# Designing a minibinder against an IS200-like transposase domain

The surface we examined had a helical face on one side, a set of strands on the other, and a tryptophan-bearing loop between them. It belonged to a transposase IS200-like domain-containing protein from Bacteroidota, and a 69-residue minibinder lay across it. All structures and binding effects described here were computed, and none were measured.

Target: MGDAFQIRDQEMPYFLTFQVVGWADVFSRIGYRDFILENLTFCRKEKGLYLFGYVIMTNHIHLVVQQKEGKLSDWVRDFKKFTSKKLLAMIMENPQESRKEWLKMIFSYHANSNKRSGEMQFWTHENHAIELFRPEMIESRMNYIHENPVRAGWVENAEEYLYSSARNYSGLKGLIEVDYW

Starting binder: MKPVKEYKSGDVKVKVFELEESKKYLAFFEVEGHEFAFVLDNVEGKRFKLIYSYDPEVGDPSATLEELN

The predicted pose of the binder on its target:
């Protein structure tokens, strides 16, 4: 059973989830999390993205976003394609990446549909897109993503986790800027 | 690539591959259409319990694997 959430109304805010194949804990390494943050910042500045909130967990990312110009679905495709290519290269070329052997196997295993030698897949195909057509839905999803590290037992308070927008919404300086709705 | 072992227990399907460099195993557990990969030191004579949950509000699956003795 798979959930097929689609981005129908391209201009609405959306809650999105990007999952690493195999639920692999790739983002336990700071360098890969920082790369994601750099790309989100670039998209805010250059790709017309409103980034209302985010959390980078070890094996998935939640986003609350809205595309101010163009189609959100095109942004999603482009972001996943670009980050997938770069993250795979970073992992395979990182001499300090001790998990390279099994990460390569996980990524190769999930590339079944592209059955070429050396083909790898980083993200699952699903985005778990949920349209947020009321302000209270945005608040609910923001609370959900900010509490995720607390539910995981990593921190006692949401704003203690550096790799989420919880800091931005708590009056602290976040690692990157966000947009407010 | 081919698994060295395959299991099925209820709704859970498992495929196990050897990791030649580390001498460990990579196990893929599939449940309810979600797949989780775990690195295991050894699989012979071991029993494992998959603790799986799913949050339908956001579509978030999660799983942890416990070794039973």
């Amino acid at each position: 059973m798979g959930d097929a959430f689609q981005i129908r109304d391209q201009e609405m805010p959306y809650f999105l989830t990007f999952q690493v194949v195999g639920w692999a804990d790739v983002f336990s390494r700071i360098g890969y999390r920082d790369f994601i943050l750099e790309n989100l910042t670039f998209c805010r500045k250059e790709k017309g993205l409103y980034l209302f909130g985010y959390v980078i967990m070890t094996n998935h990312i939640h986003l609350v976003v809205q595309q101010k110009e163009g189609k959100l679905s095109d942004w999603v495709r482009d972001f996943k394609k670009f980050t997938s290519k770069k993250l795979l290269a970073m992992i395979m070329e990182n001499p300090q990446e001790s998990r390279k052997e099994w990460l390569k196997m996980i990524f190769s295993y999930h590339a079944n549909s592209n059955k070429r030698s050396g083909e790898m897949q980083f993200w699952t195909h699903e985005n778990h897109a949920i349209e947020l057509f009321r302000p209270e839905m945005i608040e609910s999803r923001m609370n959900y993503i900010h509490e995720n590290p607390v539910r995981a037992g990593w921190v006692e308070n949401a704003e203690e986790y550096l790799y989420s927008s919880a800091r931005n919404y708590s009056g602290l300086k976040g690692l990157i800027e966000v947009d407010y709705w | 690539m081919k698994p060295v072992k395959e299991y099925k227990s209820g709704d859970v399907k498992v495929k196990v591959f050897e990791l030649e460099e580390s001498k460990k195993y990579l196990a893929f557990f599939e449940v309810e259409g979600h797949e989780f990969a775990f690195v295991l030191d050894n699989v012979e004579g071991k029993r494992f319990k998959l603790i799986y949950s799913y949050d339908p509000e956001v579509g978030d699956p999660s799983a942890t694997l416990e070794e039973l003795n």

At the outset, the binder's second and third strands laid hydrophobic side chains along the target helix running through E101 to H110. Its fourth strand met target G22 and W23, while binder residues 55 to 60 reached toward target R141 and Y144. Each design was compared with the baseline, the best sequence up to that point.

## L19->F + E21->Q

With L19->F + E21->Q, predicted affinity fell sharply. Phenylalanine, in the binder's second strand, touched target E101, W102 and M105 just as leucine had. In the following loop, Q21 removed a like-charge pairing with target E101, but binder residues 20 to 22 lost their backbone hydrogen bonds to it. Either edit could have displaced that loop.

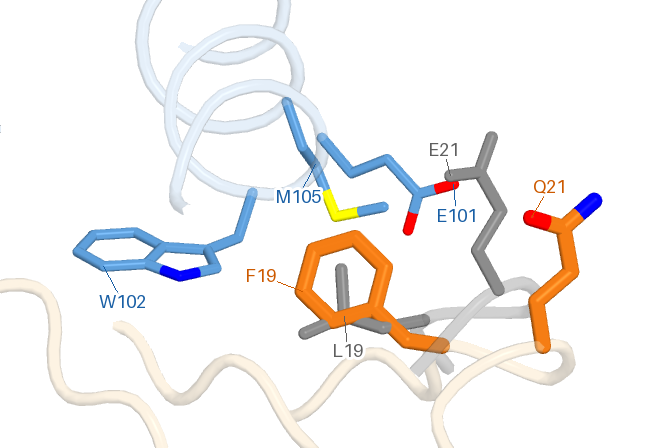
Binder L19->F + E21->Q beside target E101, W102 and M105, with old side chains gray, new ones orange and target residues blue. Each close-up shows one of several predicted models, with close polar atoms joined by dashes; the text counts only contacts that most of the models share.

## V58->T

V58->T was predicted to be harmful. This binder loop residue rested against target F15 and Y144 before and after, so the contacts offered no explanation. Perhaps a hydroxyl without a partner suited these aromatic rings less well than a methyl group.

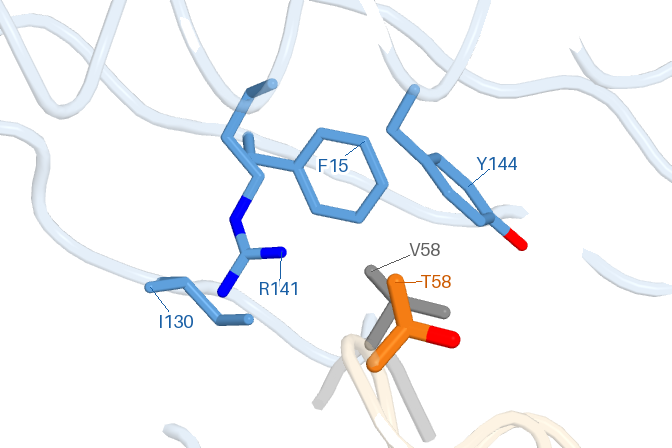
Binder V58->T with target F15, I130, R141 and Y144.

## L19->Y + E20->Y

Predicted binding was greatly reduced by L19->Y + E20->Y. Binder Y19 kept leucine's partners and added a hydrogen bond to the backbone of target W102. However, loop residue 20 left the interface, and both it and binder E21 lost their backbone bonds to target E101, which may have outweighed the gain.

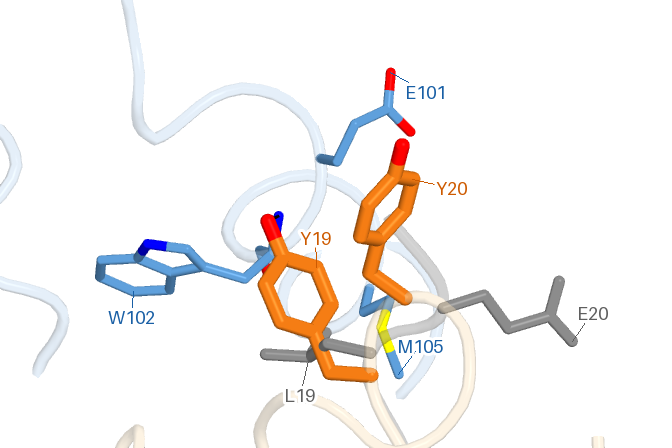
Binder L19->Y + E20->Y near target E101, W102 and M105.

## F28->L + D55->Q

The design with F28->L + D55->Q had lower predicted affinity. In the binder's third strand, phenylalanine had spanned target I106, Y109 and H110, whereas the smaller leucine reached only Y109. In the fifth strand, glutamine gave up aspartate's hydrogen bond to target Y144. Either loss could have mattered.

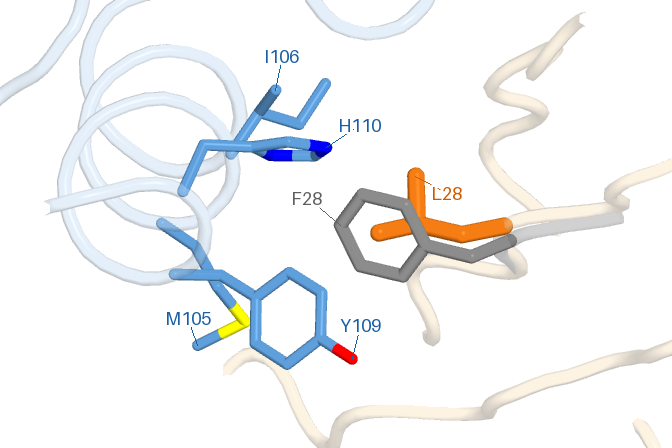
Binder F28->L with target M105, I106, Y109 and H110.

## D55->E + E57->L

Predicted affinity decreased with D55->E + E57->L. Binder E55 kept the charge but lost the bond to target Y144. In the adjoining loop, leucine surrendered the salt bridge and backbone bond to target R141 and merely grazed target I130. New bonds from binder D60 apparently did not compensate.

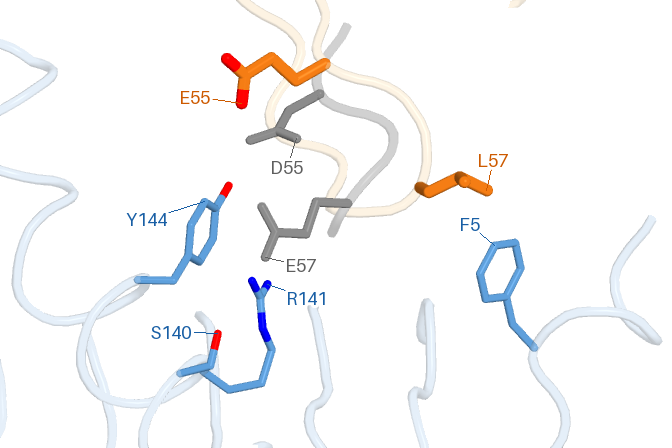
Binder D55->E + E57->L among target F5, S140, R141 and Y144.

## E21->M + D60->P

E21->M + D60->P reduced predicted binding. Methionine preserved the binder loop's backbone bond to target E101 while removing the like charge. In the sixth strand, proline lay against target T17, Q19, W23 and H62, but could not reproduce aspartate's hydrogen bonds to H62 and Y144. That seemed the likelier cost, though it was not tested separately.

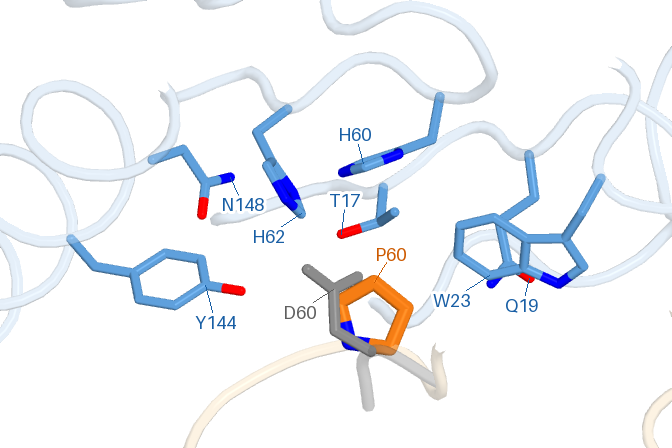
Binder D60->P with target T17, Q19, W23, H60, H62, Y144 and N148.

## H34->N + A37->S

With H34->N + A37->S, predicted affinity rose, and this design became the baseline. Both edits lay in the binder's fourth strand. Asparagine settled against target W23, where histidine had made no lasting contact. Serine stayed small, keeping the backbone pairing with target G22 and the contact with target I106. Binder Y52 also reached W23, so fuller coverage of the tryptophan may have helped.

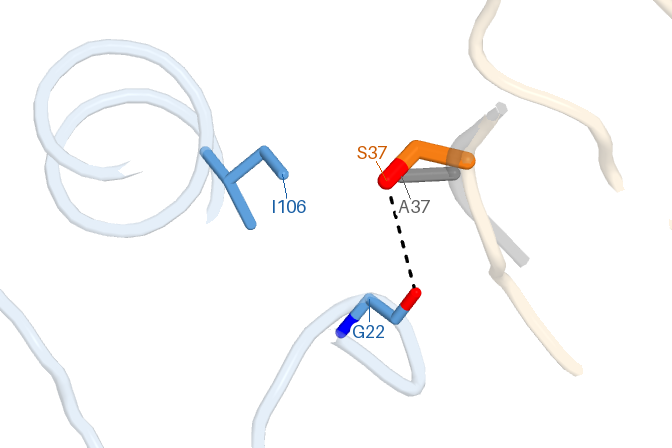
Binder A37->S beside target G22 and I106.

## K15->R + V16->I

For K15->R + V16->I, predicted affinity was far lower. In the binder's second strand, arginine hydrogen-bonded to target Y109, which lysine had only brushed, while position 16 stayed out of the interface. Elsewhere, binder F28, N34 and E35 lost their packing against target M105, W23 and H110, respectively.

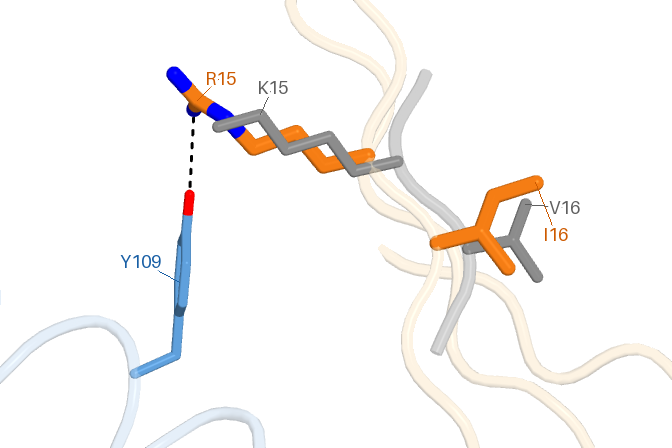
Binder K15->R + V16->I near target Y109.

## V16->I

V16->I alone was predicted to be very harmful. Neither side chain held a contact with the target, yet the same packing losses recurred. Isoleucine was thus sufficient for a large drop without arginine, possibly because its extra bulk disturbed the binder's own sheet.

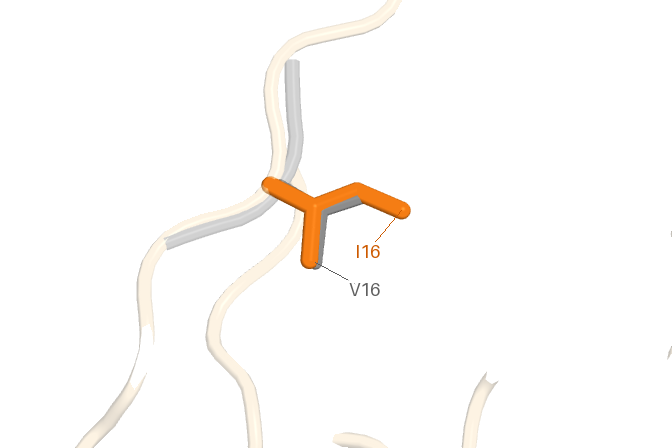
Binder V16->I, with no target residue close enough to be drawn.

## E18->Y + P61->G

Predicted binding improved with E18->Y + P61->G, and both edits entered the baseline. Position 18, in the binder's second strand, only skimmed target M105 before and after. In the sixth strand, glycine gave up most of proline's contact with target W23 and H60. Meanwhile, binder N34 and E35 gained hydrogen bonds to target W23 and Y109. Removing a rigid proline may have let the strand settle, but neither edit was isolated.

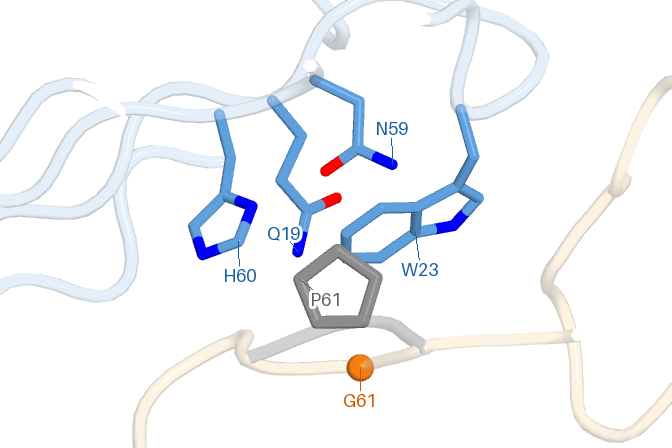
Binder P61->G with target Q19, W23, N59 and H60.

## E20->Y + S22->V

Predicted affinity fell with E20->Y + S22->V. Binder S22 had held target E101 through both backbone and side chain, whereas valine simply leaned on it. Binder residues 20 and 21 lost their backbone bonds too. A hydrophobic side chain was probably a poor replacement for a hydroxyl beside this carboxylate.

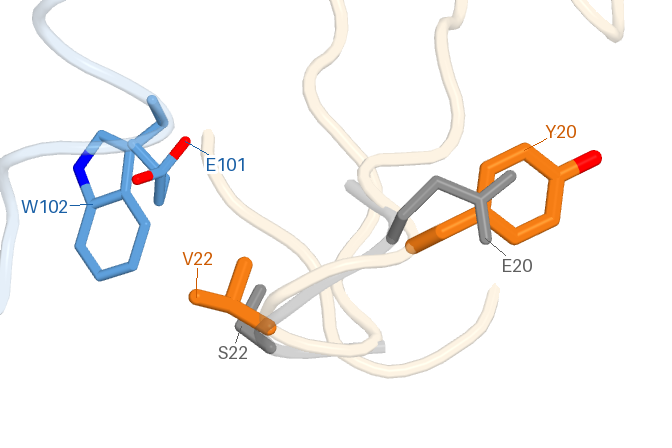
Binder E20->Y + S22->V near target E101 and W102.

## L19->H

L19->H lowered predicted affinity. Histidine retained target E101 and M105 but lost W102, and binder E20 and E21 released E101. Each ring tried at position 19 had been accompanied by lost bonds in this loop, suggesting that leucine's shape let packing and hydrogen bonding coexist.

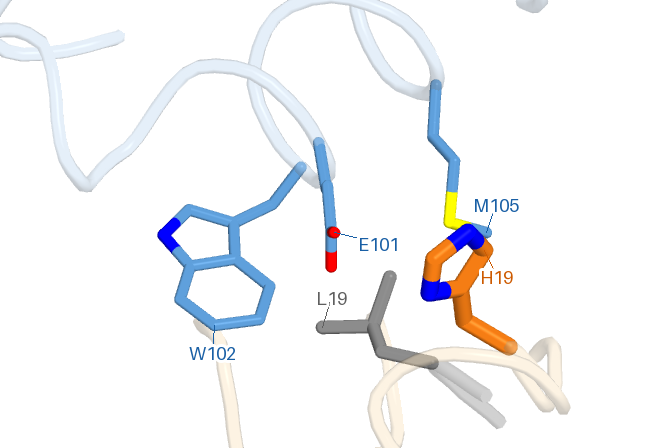
Binder L19->H against target E101, W102 and M105.

## V58->T

On this baseline, V58->T left predicted binding essentially unchanged, and valine was retained. Threonine kept the contacts with target F15 and Y144, along with a backbone bond to target T17 that had since formed. This time it also hydrogen-bonded to Y144, which may have offset the cost of placing a hydroxyl there.

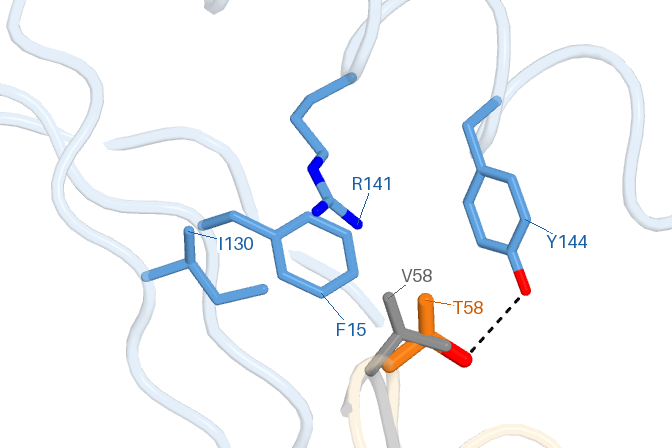
Binder V58->T beside target F15, I130, R141 and Y144.

## Y54->V

Y54->V was predicted to be harmless, but offered no clear gain and was not kept. Shortening this fifth-strand binder residue removed its contact with target W23, while binder M1 gained contacts with target S108 and Y109. The tyrosine appeared dispensable.

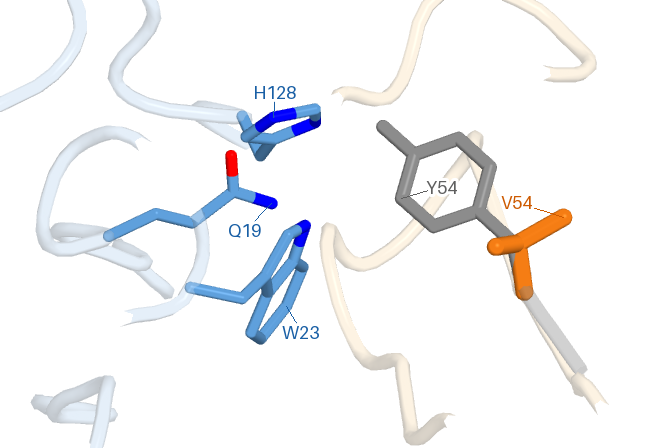
Binder Y54->V with target Q19, W23 and H128.

## D60->E + G61->L

Predicted affinity held about level with D60->E + G61->L, so the baseline stayed. Binder D60 had by then been bonding to target H60, Y144 and N148, with a salt bridge to R151. Glutamate lost that bridge but hydrogen-bonded to H62, Y144 and N148. Binder L61 added contact with target Q19 and a backbone bond to W23. Gains and losses seemingly balanced.

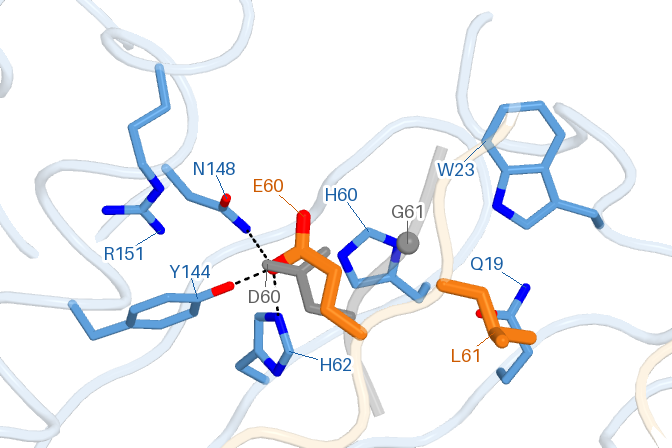
Binder D60->E + G61->L among target Q19, W23, H60, H62, Y144, N148 and R151.

## E35->T

E35->T increased predicted affinity and was carried forward. This fourth-strand binder residue traded hydrogen bonds with target Y109 and H110 for simple packing against H110. Binder M1 gained contacts with target S108 and Y109, and binder D60 bonded to target H62. A short, branched side chain may have suited the strand better than flexible glutamate, although the contacts alone did not establish why.

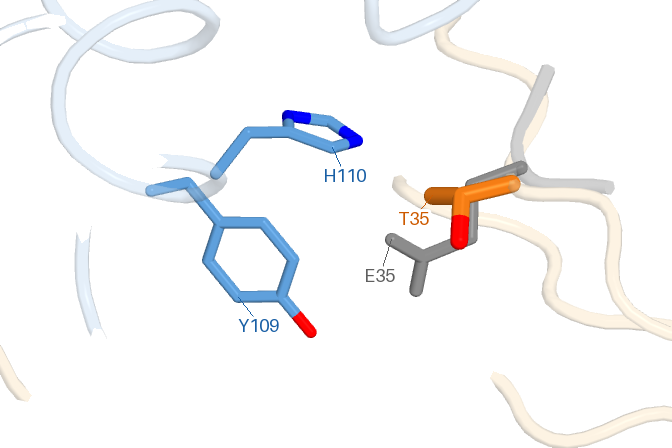
Binder E35->T beside target Y109 and H110.

## F28->Y

With F28->Y, predicted affinity fell steeply. Binder Y28 kept target I106 and Y109, reached H110 and hydrogen-bonded to the backbone of I106, while binder N34 lost its bond to target W23. The richer local contacts did not explain the drop. Accommodating a hydroxyl against this largely hydrophobic face may have been costly.

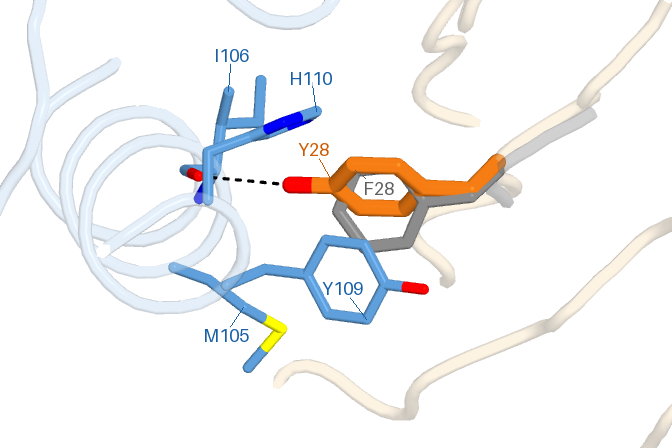
Binder F28->Y against target M105, I106, Y109 and H110.

## What this target wants from a binder

The best design carried E18->Y + H34->N + E35->T + A37->S + P61->G. Its predicted affinity was far higher than at the start, and its interface was modelled with confidence.

Final binder: MKPVKEYKSGDVKVKVFYLEESKKYLAFFEVEGNTFSFVLDNVEGKRFKLIYSYDPEVGDGSATLEELN

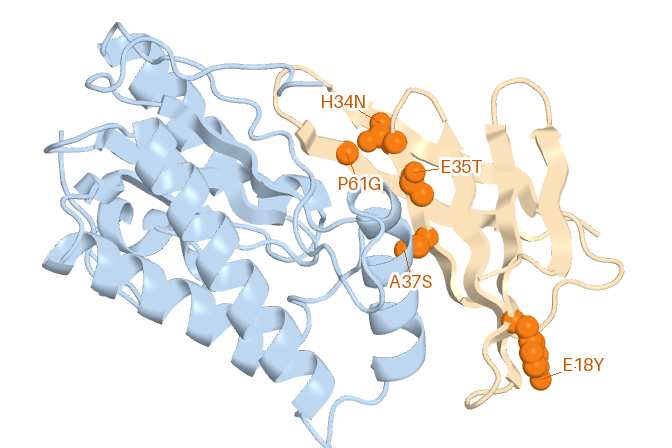
The whole final complex, with the target pale blue, the binder pale orange and side chains that differ from the start as orange spheres.

The predictions favored hydrophobic cover for target W102, M105, I106 and Y109, supplied by binder M1, F17, L19, L26, F28 and V39. Leucine was preferred at 19 and phenylalanine at 28. Beside that patch, they favored a loop at binder 20 to 22 that offered backbone bonds and a serine hydroxyl to target E101.

In the middle, the favored binder had a small residue at 37 pairing with target G22, N34 and F36 meeting target W23, and a compact threonine at 35 against target H110. At the far end, it kept E57 opposite target R141, valine at 58 against target F15 and Y144, and a carboxylate at 60 among target H60, H62, Y144 and N148.

The predictions argued against rings at binder 19, tyrosine at 28, isoleucine at 16 and, less certainly, proline at 60 or 61. They also cautioned against judging an edit by a new hydrogen bond alone: tyrosine at 28 added one and was predicted to bind much more weakly, while threonine at 35 gave up its position's bonds and was predicted to bind better.